The target is a DUF6265 domain-containing protein from Bacteroidota, possibly just one domain of it: MNKILILSTVFFMMTQLCQAQQSIAQVEFLVGTWKMGGKEMYEQWENTEGILKGHSYKMVEGEKLTTETLTIKIQEGRIVYEALVPNQNNGQSIHFILNAEVKDQLSFENSNHDFPKKIQYKKIDDNKLLVNVLGKNDQGFSYYLYKQ

The starting design is a 71-residue minibinder: EEVYFKFDEDDNEIEIYKVEDDGDNYAVKRKKNKETGEISEVRINLDTGEVEETGDVKAVTLRRVALLVDD

Modelled complex:
Amino acid sequence: MNKILILSTVFFMMTQLCQAQQSIAQVEFLVGTWKMGGKEMYEQWENTEGILKGHSYKMVEGEKLTTETLTIKIQEGRIVYEALVPNQNNGQSIHFILNAEVKDQLSFENSNHDFPKKIQYKKIDDNKLLVNVLGKNDQGFSYYLYKQ
Amino acid sequence: EEVYFKFDEDDNEIEIYKVEDDGDNYAVKRKKNKETGEISEVRINLDTGEVEETGDVKAVTLRRVALLVDD
Repeated sequence: MNKILILSTVFFMMTQLCQAQQSIAQVEFLVGTWKMGGKEMYEQWENTEGILKGHSYKMVEGEKLTTETLTIKIQEGRIVYEALVPNQNNGQSIHFILNAEVKDQLSFENSNHDFPKKIQYKKIDDNKLLVNVLGKNDQGFSYYLYKQ
Repeated sequence: EEVYFKFDEDDNEIEIYKVEDDGDNYAVKRKKNKETGEISEVRINLDTGEVEETGDVKAVTLRRVALLVDD
């Protein structure tokens, strides 16, 4: 009689699936097109098969000028924020790891980077984010993004 | 006119600023090693997105930060 073993296997597999989906769900509020208040700077995110792909860009005389490519994905059980500036760092991204002990916002951290050491996103409401870009001793800049 | 952000980071002094050069505007991240005096920097043309660097300095967030204080 193998019915008990089969039921246990199905339960274990379903538990694993729920955990993976819940992790990326933490960052899905970033999906959309966001504008920096009072500036022609934009940040756009989309979810493609559990990977958030984004970019930041400036509008100059009606033309889009993309300067950074962004990714958020699960890597080795951690949520990883990647930032890439084209034609720099031999095409390699800079990684920031989500600090899971910070509860009130997303805090992507790389203490080995000179600046920034943290890139943080706080959902203010459905149409407004606070972004912090921080270096040593949390010195840095903050700005709002507004959903378009 | 110029945007300044300046702080000490252990062995280095970090500056972020804007400069005009040959009619173009650039955001600059400049890193000076306090012990050796070695200077490394990266700059990004705010109108074209072109990146120029000397040494090991990364331009990540540089343009986003520079746009906070300039139109």

The site on the target spans several strands and their loops. The strands offer nonpolar side chains, including Met41, Ile94, Phe96, Val133 and Phe141, alongside the acidic Glu43 and Glu68. The loops contribute Gln88, Asp114, Phe115 and Lys136, among others. The binder meets this surface with its own strands, a loop around positions 57 to 61, and the helix that follows.

All structures and outcomes here are computed, so each effect on binding is a model's plausible estimate and has not been measured.

## Variant 1: L67Y

L67Y gives a large predicted loss against the starting design. Leu67, in the binder's helix, rests against the target's Met41 and Lys58. With tyrosine there, the model cannot place the binder reliably. A flexible methionine and the hydrocarbon stem of a lysine suit a leucine, and a longer, rigid ring may not fit between them.

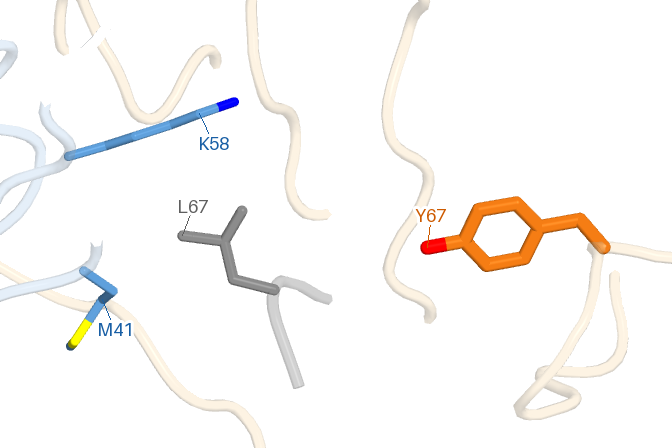
L67Y laid onto the earlier design's pose near the target's Met41 and Lys58, with the old side chain gray, the new one orange and target residues blue. Dashes in these pictures mark polar contacts in a single prediction; some don't hold up in repeat predictions, and the text doesn't count them.

## Variant 2: A59T

A59T also brings a large predicted loss. The binder's loop residue Ala59 touches the target's Val85 and makes a backbone hydrogen bond to the target's Gln88. The threonine variant has no dependable pose. Threonine branches right beside the backbone, which could disturb a loop lying this close to the target.

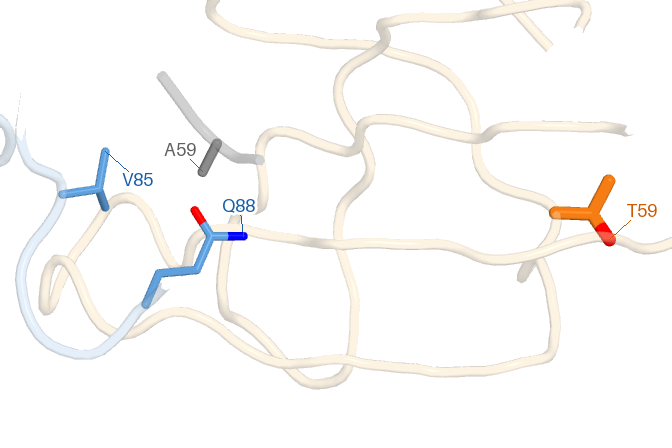
A59T laid onto the earlier design's pose, with the target's Val85 and Gln88.

## Variant 3: K29N

With K29N, the predicted loss is large. From the binder's third strand, Lys29 forms a salt bridge with the target's Asp114, hydrogen bonds to the backbone of the target's Phe115 and lies against that residue. The variant's placement is uncertain. Asparagine is short and neutral, so it probably lacks both the reach and the charge for this job.

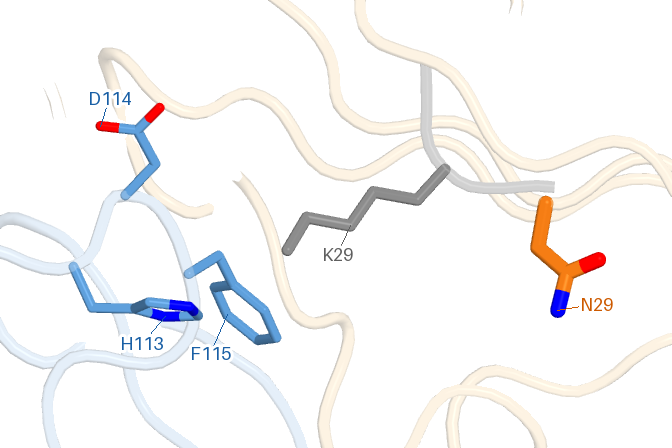
K29N beside the target's His113, Asp114 and Phe115.

## Variant 4: E9L and I16M

Together, E9L and I16M produce a large predicted loss. Glu9, on the binder's first strand, touches the target's Asp114 and pairs with the target's Lys117. Ile16, on its second strand, contacts the target's Phe115. No convincing complex emerges after the change. Leucine cannot keep the salt bridge and methionine reshapes a nonpolar contact, but their effects cannot be separated.

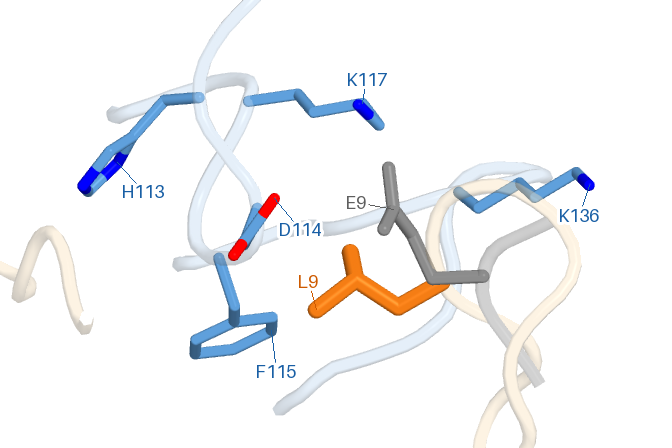
E9L among the target's Asp114, Phe115, Lys117 and Lys136.

## Variant 5: V42L

V42L leads to a predicted loss. Val42, on the binder's fourth strand, only grazes the target's Gln88, whereas leucine settles against it. Other contacts appear, but binder Glu9 stops packing against target Lys117, and binder Leu46 loses its backbone hydrogen bond to target Lys58. More contact at one position need not improve the whole interface.

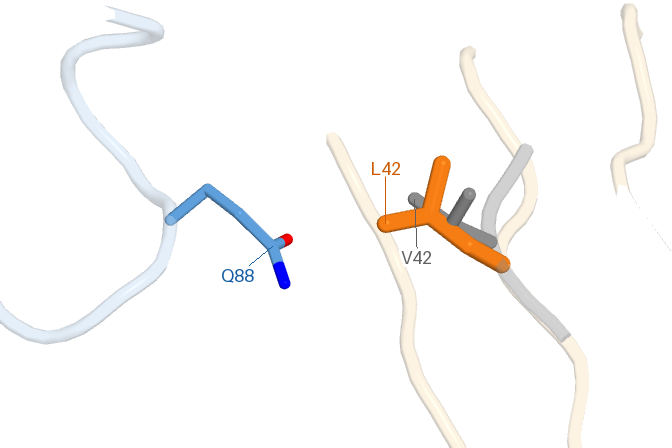
V42L next to the target's Gln88.

## Variant 6: I16K and L68A

Combining I16K with L68A causes a large predicted loss. The binder's Ile16 normally meets the target's Phe115, while its helix residue Leu68 covers the target's Met36, Phe141 and Tyr143. The model finds no trustworthy pose for this variant. One substitution puts a charge at a nonpolar contact and the other removes most of a nonpolar side chain, so either could be responsible.

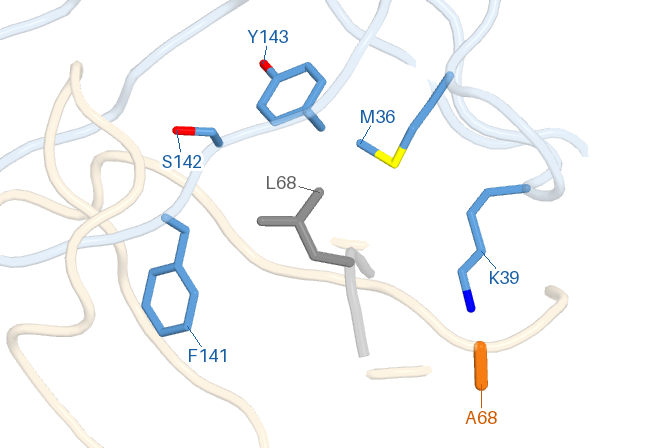
L68A laid onto the earlier design's pose, near the target's Met36, Phe141 and Tyr143.

## Variant 7: F7I

F7I yields a predicted gain. Phe7, on the binder's first strand, contacts the target's Phe115 and Gln139, and isoleucine keeps only the Phe115 contact. Farther away, binder Arg64 gains packing against target Phe141 and Tyr143 and a hydrogen bond to the latter, while binder Glu9 loses its packing against target Lys117. A smaller side chain well suited to strands may let the binder seat better. This becomes the best design so far, and F7I is carried forward.

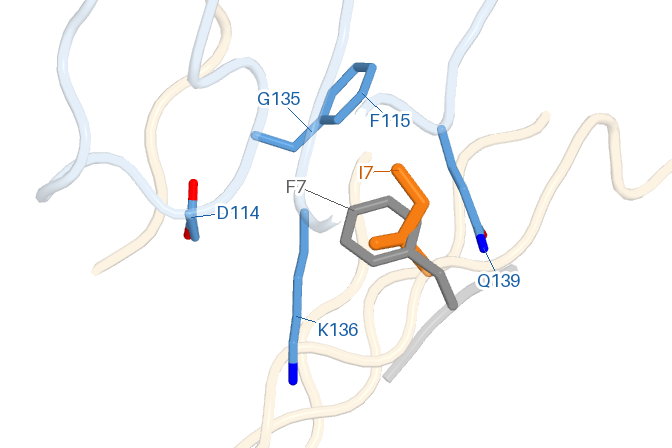
F7I with the target's Phe115, Gly135 and Gln139.

## Variant 8: V42K

A large predicted loss follows from V42K. Replacing the binder's Val42, which scarcely meets the target's Gln88, with lysine leaves the binder without a reliable placement. So slight an original contact does not explain the result. Valine favors strands, and its role may be to support the binder's own sheet.

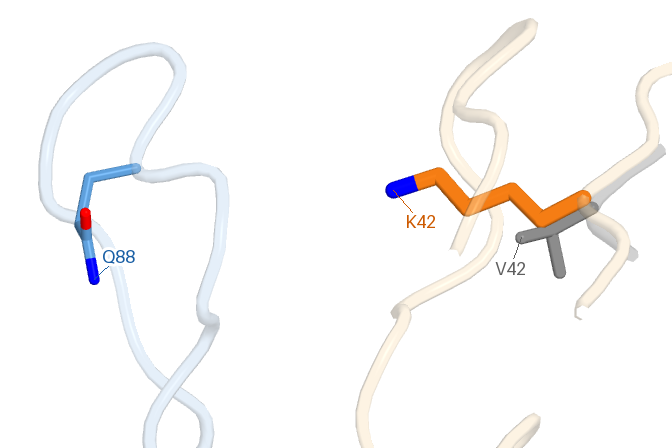
V42K near the target's Gln88.

## Variant 9: D8R

D8R results in a large predicted loss. Asp8, on the binder's first strand, only brushes the target's Lys136, yet with arginine the pose becomes uncertain. Reversing the charge near a lysine could introduce repulsion, although there is no new interface to confirm this.

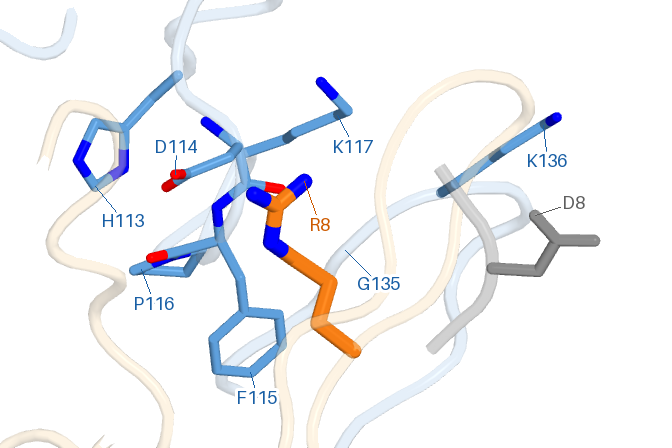
D8R laid onto the earlier design's pose, with the target's Asp114, Lys117 and Lys136.

## Variant 10: A59S

For A59S, the outcome is a predicted loss. Serine in the binder's loop keeps the backbone hydrogen bond to the target's Gln88 and adds a side-chain one, but gives up alanine's contact with the target's Val85. Binder Leu46 also loses its bond to target Lys58, and binder Arg64 its packing against target Tyr143. The added polar bond apparently does not make up for these.

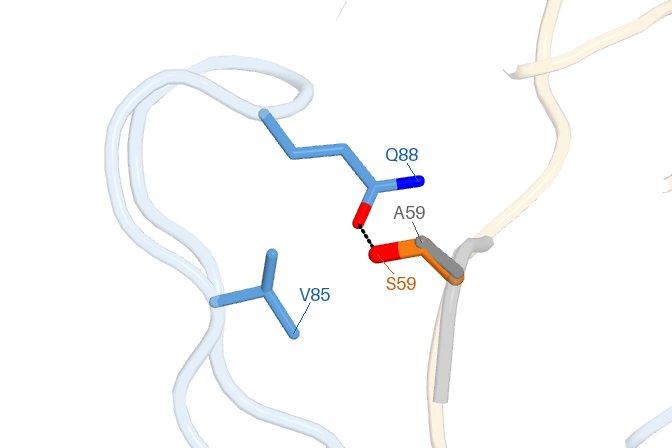
A59S with the target's Val85 and Gln88.

## Variant 11: A59L

A59L likewise comes out as a predicted loss. Unlike the binder's Ala59, leucine only skims the target's Val85, Ile94 and His113, and it lacks the backbone bond to the target's Gln88. Despite new contacts elsewhere, binder Glu53 and Val57 also lose their hydrogen bonds to that glutamine. With threonine, serine and leucine all faring worse, this position seems to need a side chain that is both small and nonpolar.

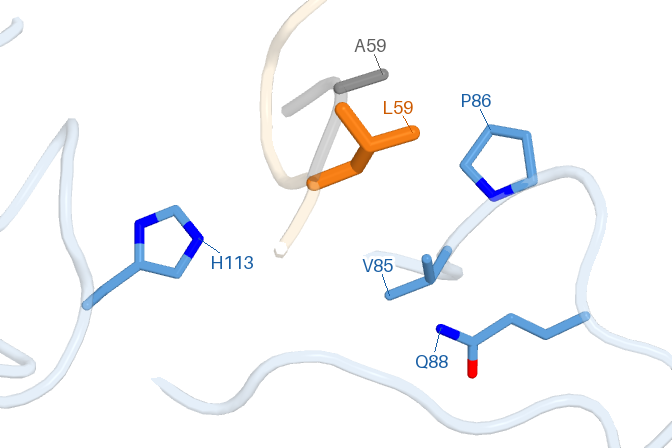
A59L beside the target's Val85, Gln88 and His113.

## Variant 12: V42N

V42N registers a predicted loss. The binder's Val42 has a marginal contact with the target's Gln88, and asparagine has no lasting target contact at all. Binder Thr61 gains contact with target Phe115, but binder Glu53 and Val57 let go of target Gln88, and binder Lys58 leaves target Asn89. Leucine, lysine and asparagine all lack valine's branching next to the backbone, consistent with a structural role in this strand.

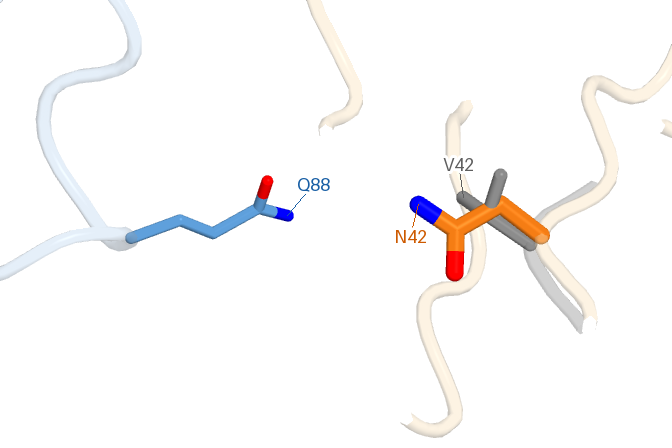
V42N with the target's Gln88.

## Variant 13: K31Y

Making K31Y incurs a predicted loss. Lys31, on the binder's third strand, both touches the target's Asp114 and forms a salt bridge with it. Tyrosine keeps only the packing. The binder shifts, gaining contacts through its helix while its Glu53 and Val57 lose their bonds to target Gln88. As at binder position 29, positive charge facing the target's Asp114 appears to help hold the pose.

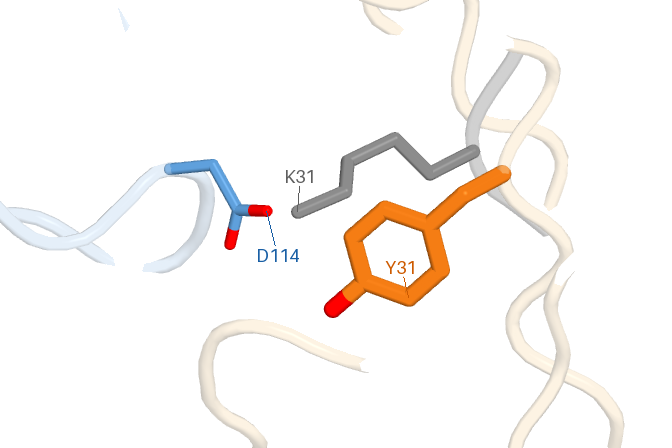
K31Y beside the target's Asp114.

## Variant 14: R63Q

R63Q earns a predicted gain. In the binder's helix, arginine and glutamine both rest against the target's Thr67, so the differences lie elsewhere. Binder Thr61, Val65 and Leu67 gain packing against target Ile119, Val133 and Lys39, respectively, while binder Arg64 gives up its contacts with target Phe141 and Tyr143. Arg63 had no salt bridge to the target, and a shorter, neutral residue may let the helix settle more comfortably. The best design so far now carries F7I and R63Q.

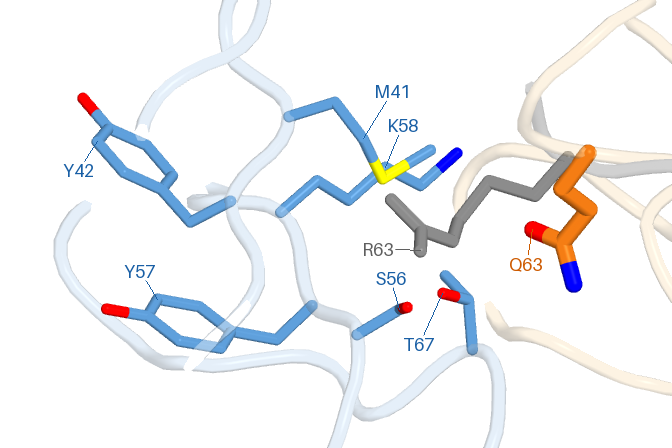
R63Q near the target's Met41, Lys58 and Thr67.

## Variant 15: R64K and L68F

The helix substitutions R64K and L68F add up to a large predicted loss. The binder's Arg64 forms salt bridges with the target's Glu43 and Glu68 and a hydrogen bond with the target's Tyr81. Lysine keeps the Glu43 and Tyr81 interactions and gains others, but trades the Glu68 salt bridge for a backbone hydrogen bond. The binder's Leu68 lies against the target's Phe141 and Tyr143, whereas phenylalanine makes no persistent contact. The pose shifts, and the binder's loop loses contacts with target Val85, Gln88 and Ile94. Arginine's broad charged tip may span the acids better, but neither substitution is tested alone.

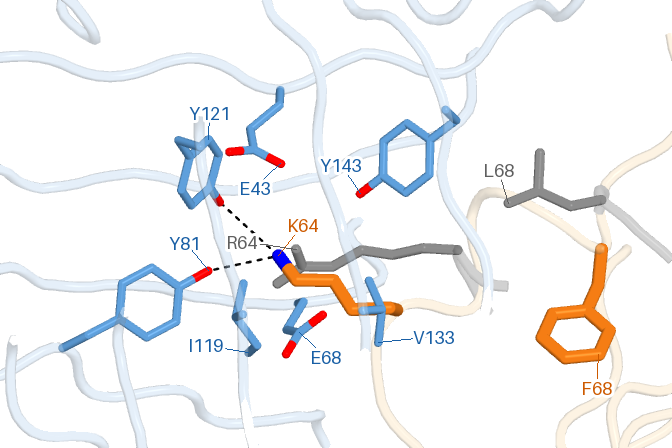
R64K and L68F with the target's Glu43, Glu68, Tyr81 and Tyr143.

## Variant 16: V60H and L68F

Pairing V60H with L68F gives a large predicted loss. The binder's loop residue Val60 sits against the target's Ala83, Ile94 and Phe96. Histidine leaves Phe96, reaches the target's Leu84 and Val85, and hydrogen bonds to the Ala83 backbone. This time binder Phe68 keeps leucine's contacts with target Phe141 and Tyr143, but the packing gained with R63Q disappears. Histidine may be too bulky here, though L68F appears in both of these losing pairs and could be the cause.

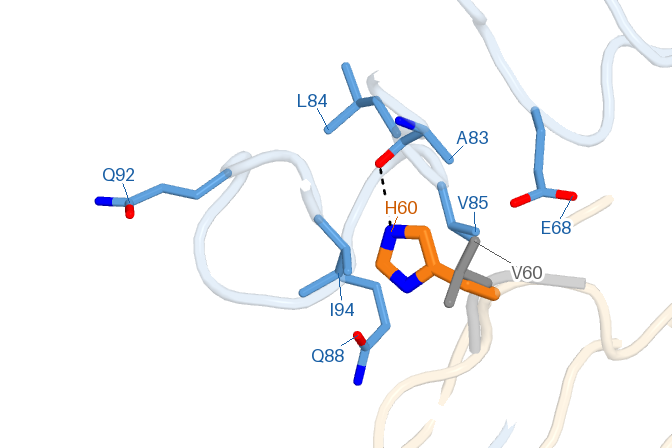
V60H near the target's Ala83, Leu84, Val85 and Ile94.

## Variant 17: L46M and V60T

L46M with V60T delivers a predicted gain. Both lie in binder loops. Methionine retains Leu46's backbone hydrogen bond to the target's Lys58. Threonine, close to valine in shape, stays against the target's Ile94 and Phe96 but no longer contacts the target's Ala83. Binder Asp10 also gains a salt bridge with target Lys117, which may contribute. The local contacts do not explain the gain, and neither substitution can take the credit alone. Both are kept.

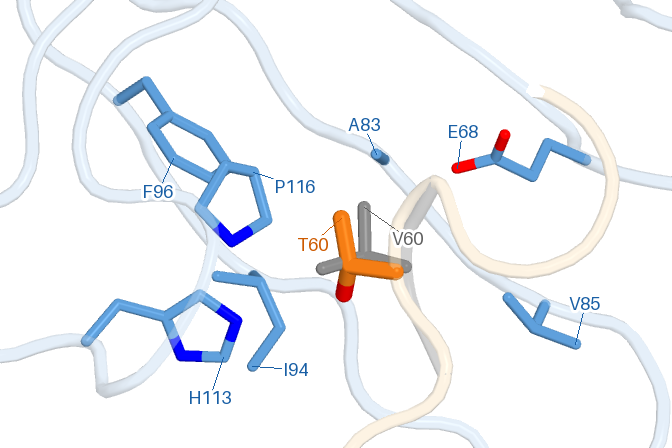
V60T with the target's Ala83, Ile94 and Phe96.

## The resulting design

The best design overall carries F7I, L46M, V60T and R63Q, and shows a large predicted gain over the start, with a confidently modelled interface. Its sequence is: EEVYFKIDEDDNEIEIYKVEDDGDNYAVKRKKNKETGEISEVRINMDTGEVEETGDVKATTLQRVALLVDD

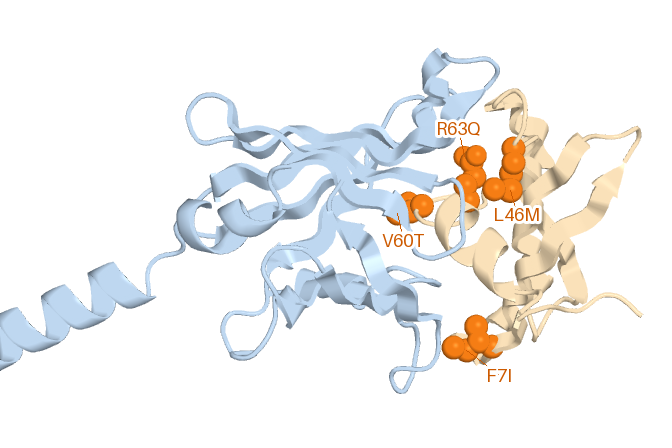
The whole final complex, with the target pale blue, the binder pale orange and the side chains that differ from the start as orange spheres.

## What this target wants

On the binder's strands, the predictions favor lysines at 29 and 31 facing the target's Asp114, and acidic residues at 8 to 10 near the target's Lys117 and Lys136. They prefer isoleucine to phenylalanine at binder position 7, and valine at 42 even though it hardly meets the target. Binder Phe5 and Ile16 supply nonpolar contact with target Phe115.

In the binder's loop, they favor alanine at 59, beside the target's Val85 and Gln88, and a compact branched residue at 60 against the target's Ile94 and Phe96. In the helix, the favored design has neutral glutamine at 63, arginine at 64 for the target's Glu68 and Tyr81, leucine at 67 against the target's Met41, and leucine at 68 against its Phe141 and Tyr143. The evidence for binder positions 9, 16, 60, 64 and 68 comes only from paired substitutions and is less certain.

The predictions argue against removing the charges that face the target's Asp114, placing arginine at binder position 8, enlarging Ala59 or making it polar, and putting tyrosine at 67. They also discourage loosening the hydrogen bonds to the target's Gln88, a recurring feature of predicted losses even when new contacts form elsewhere.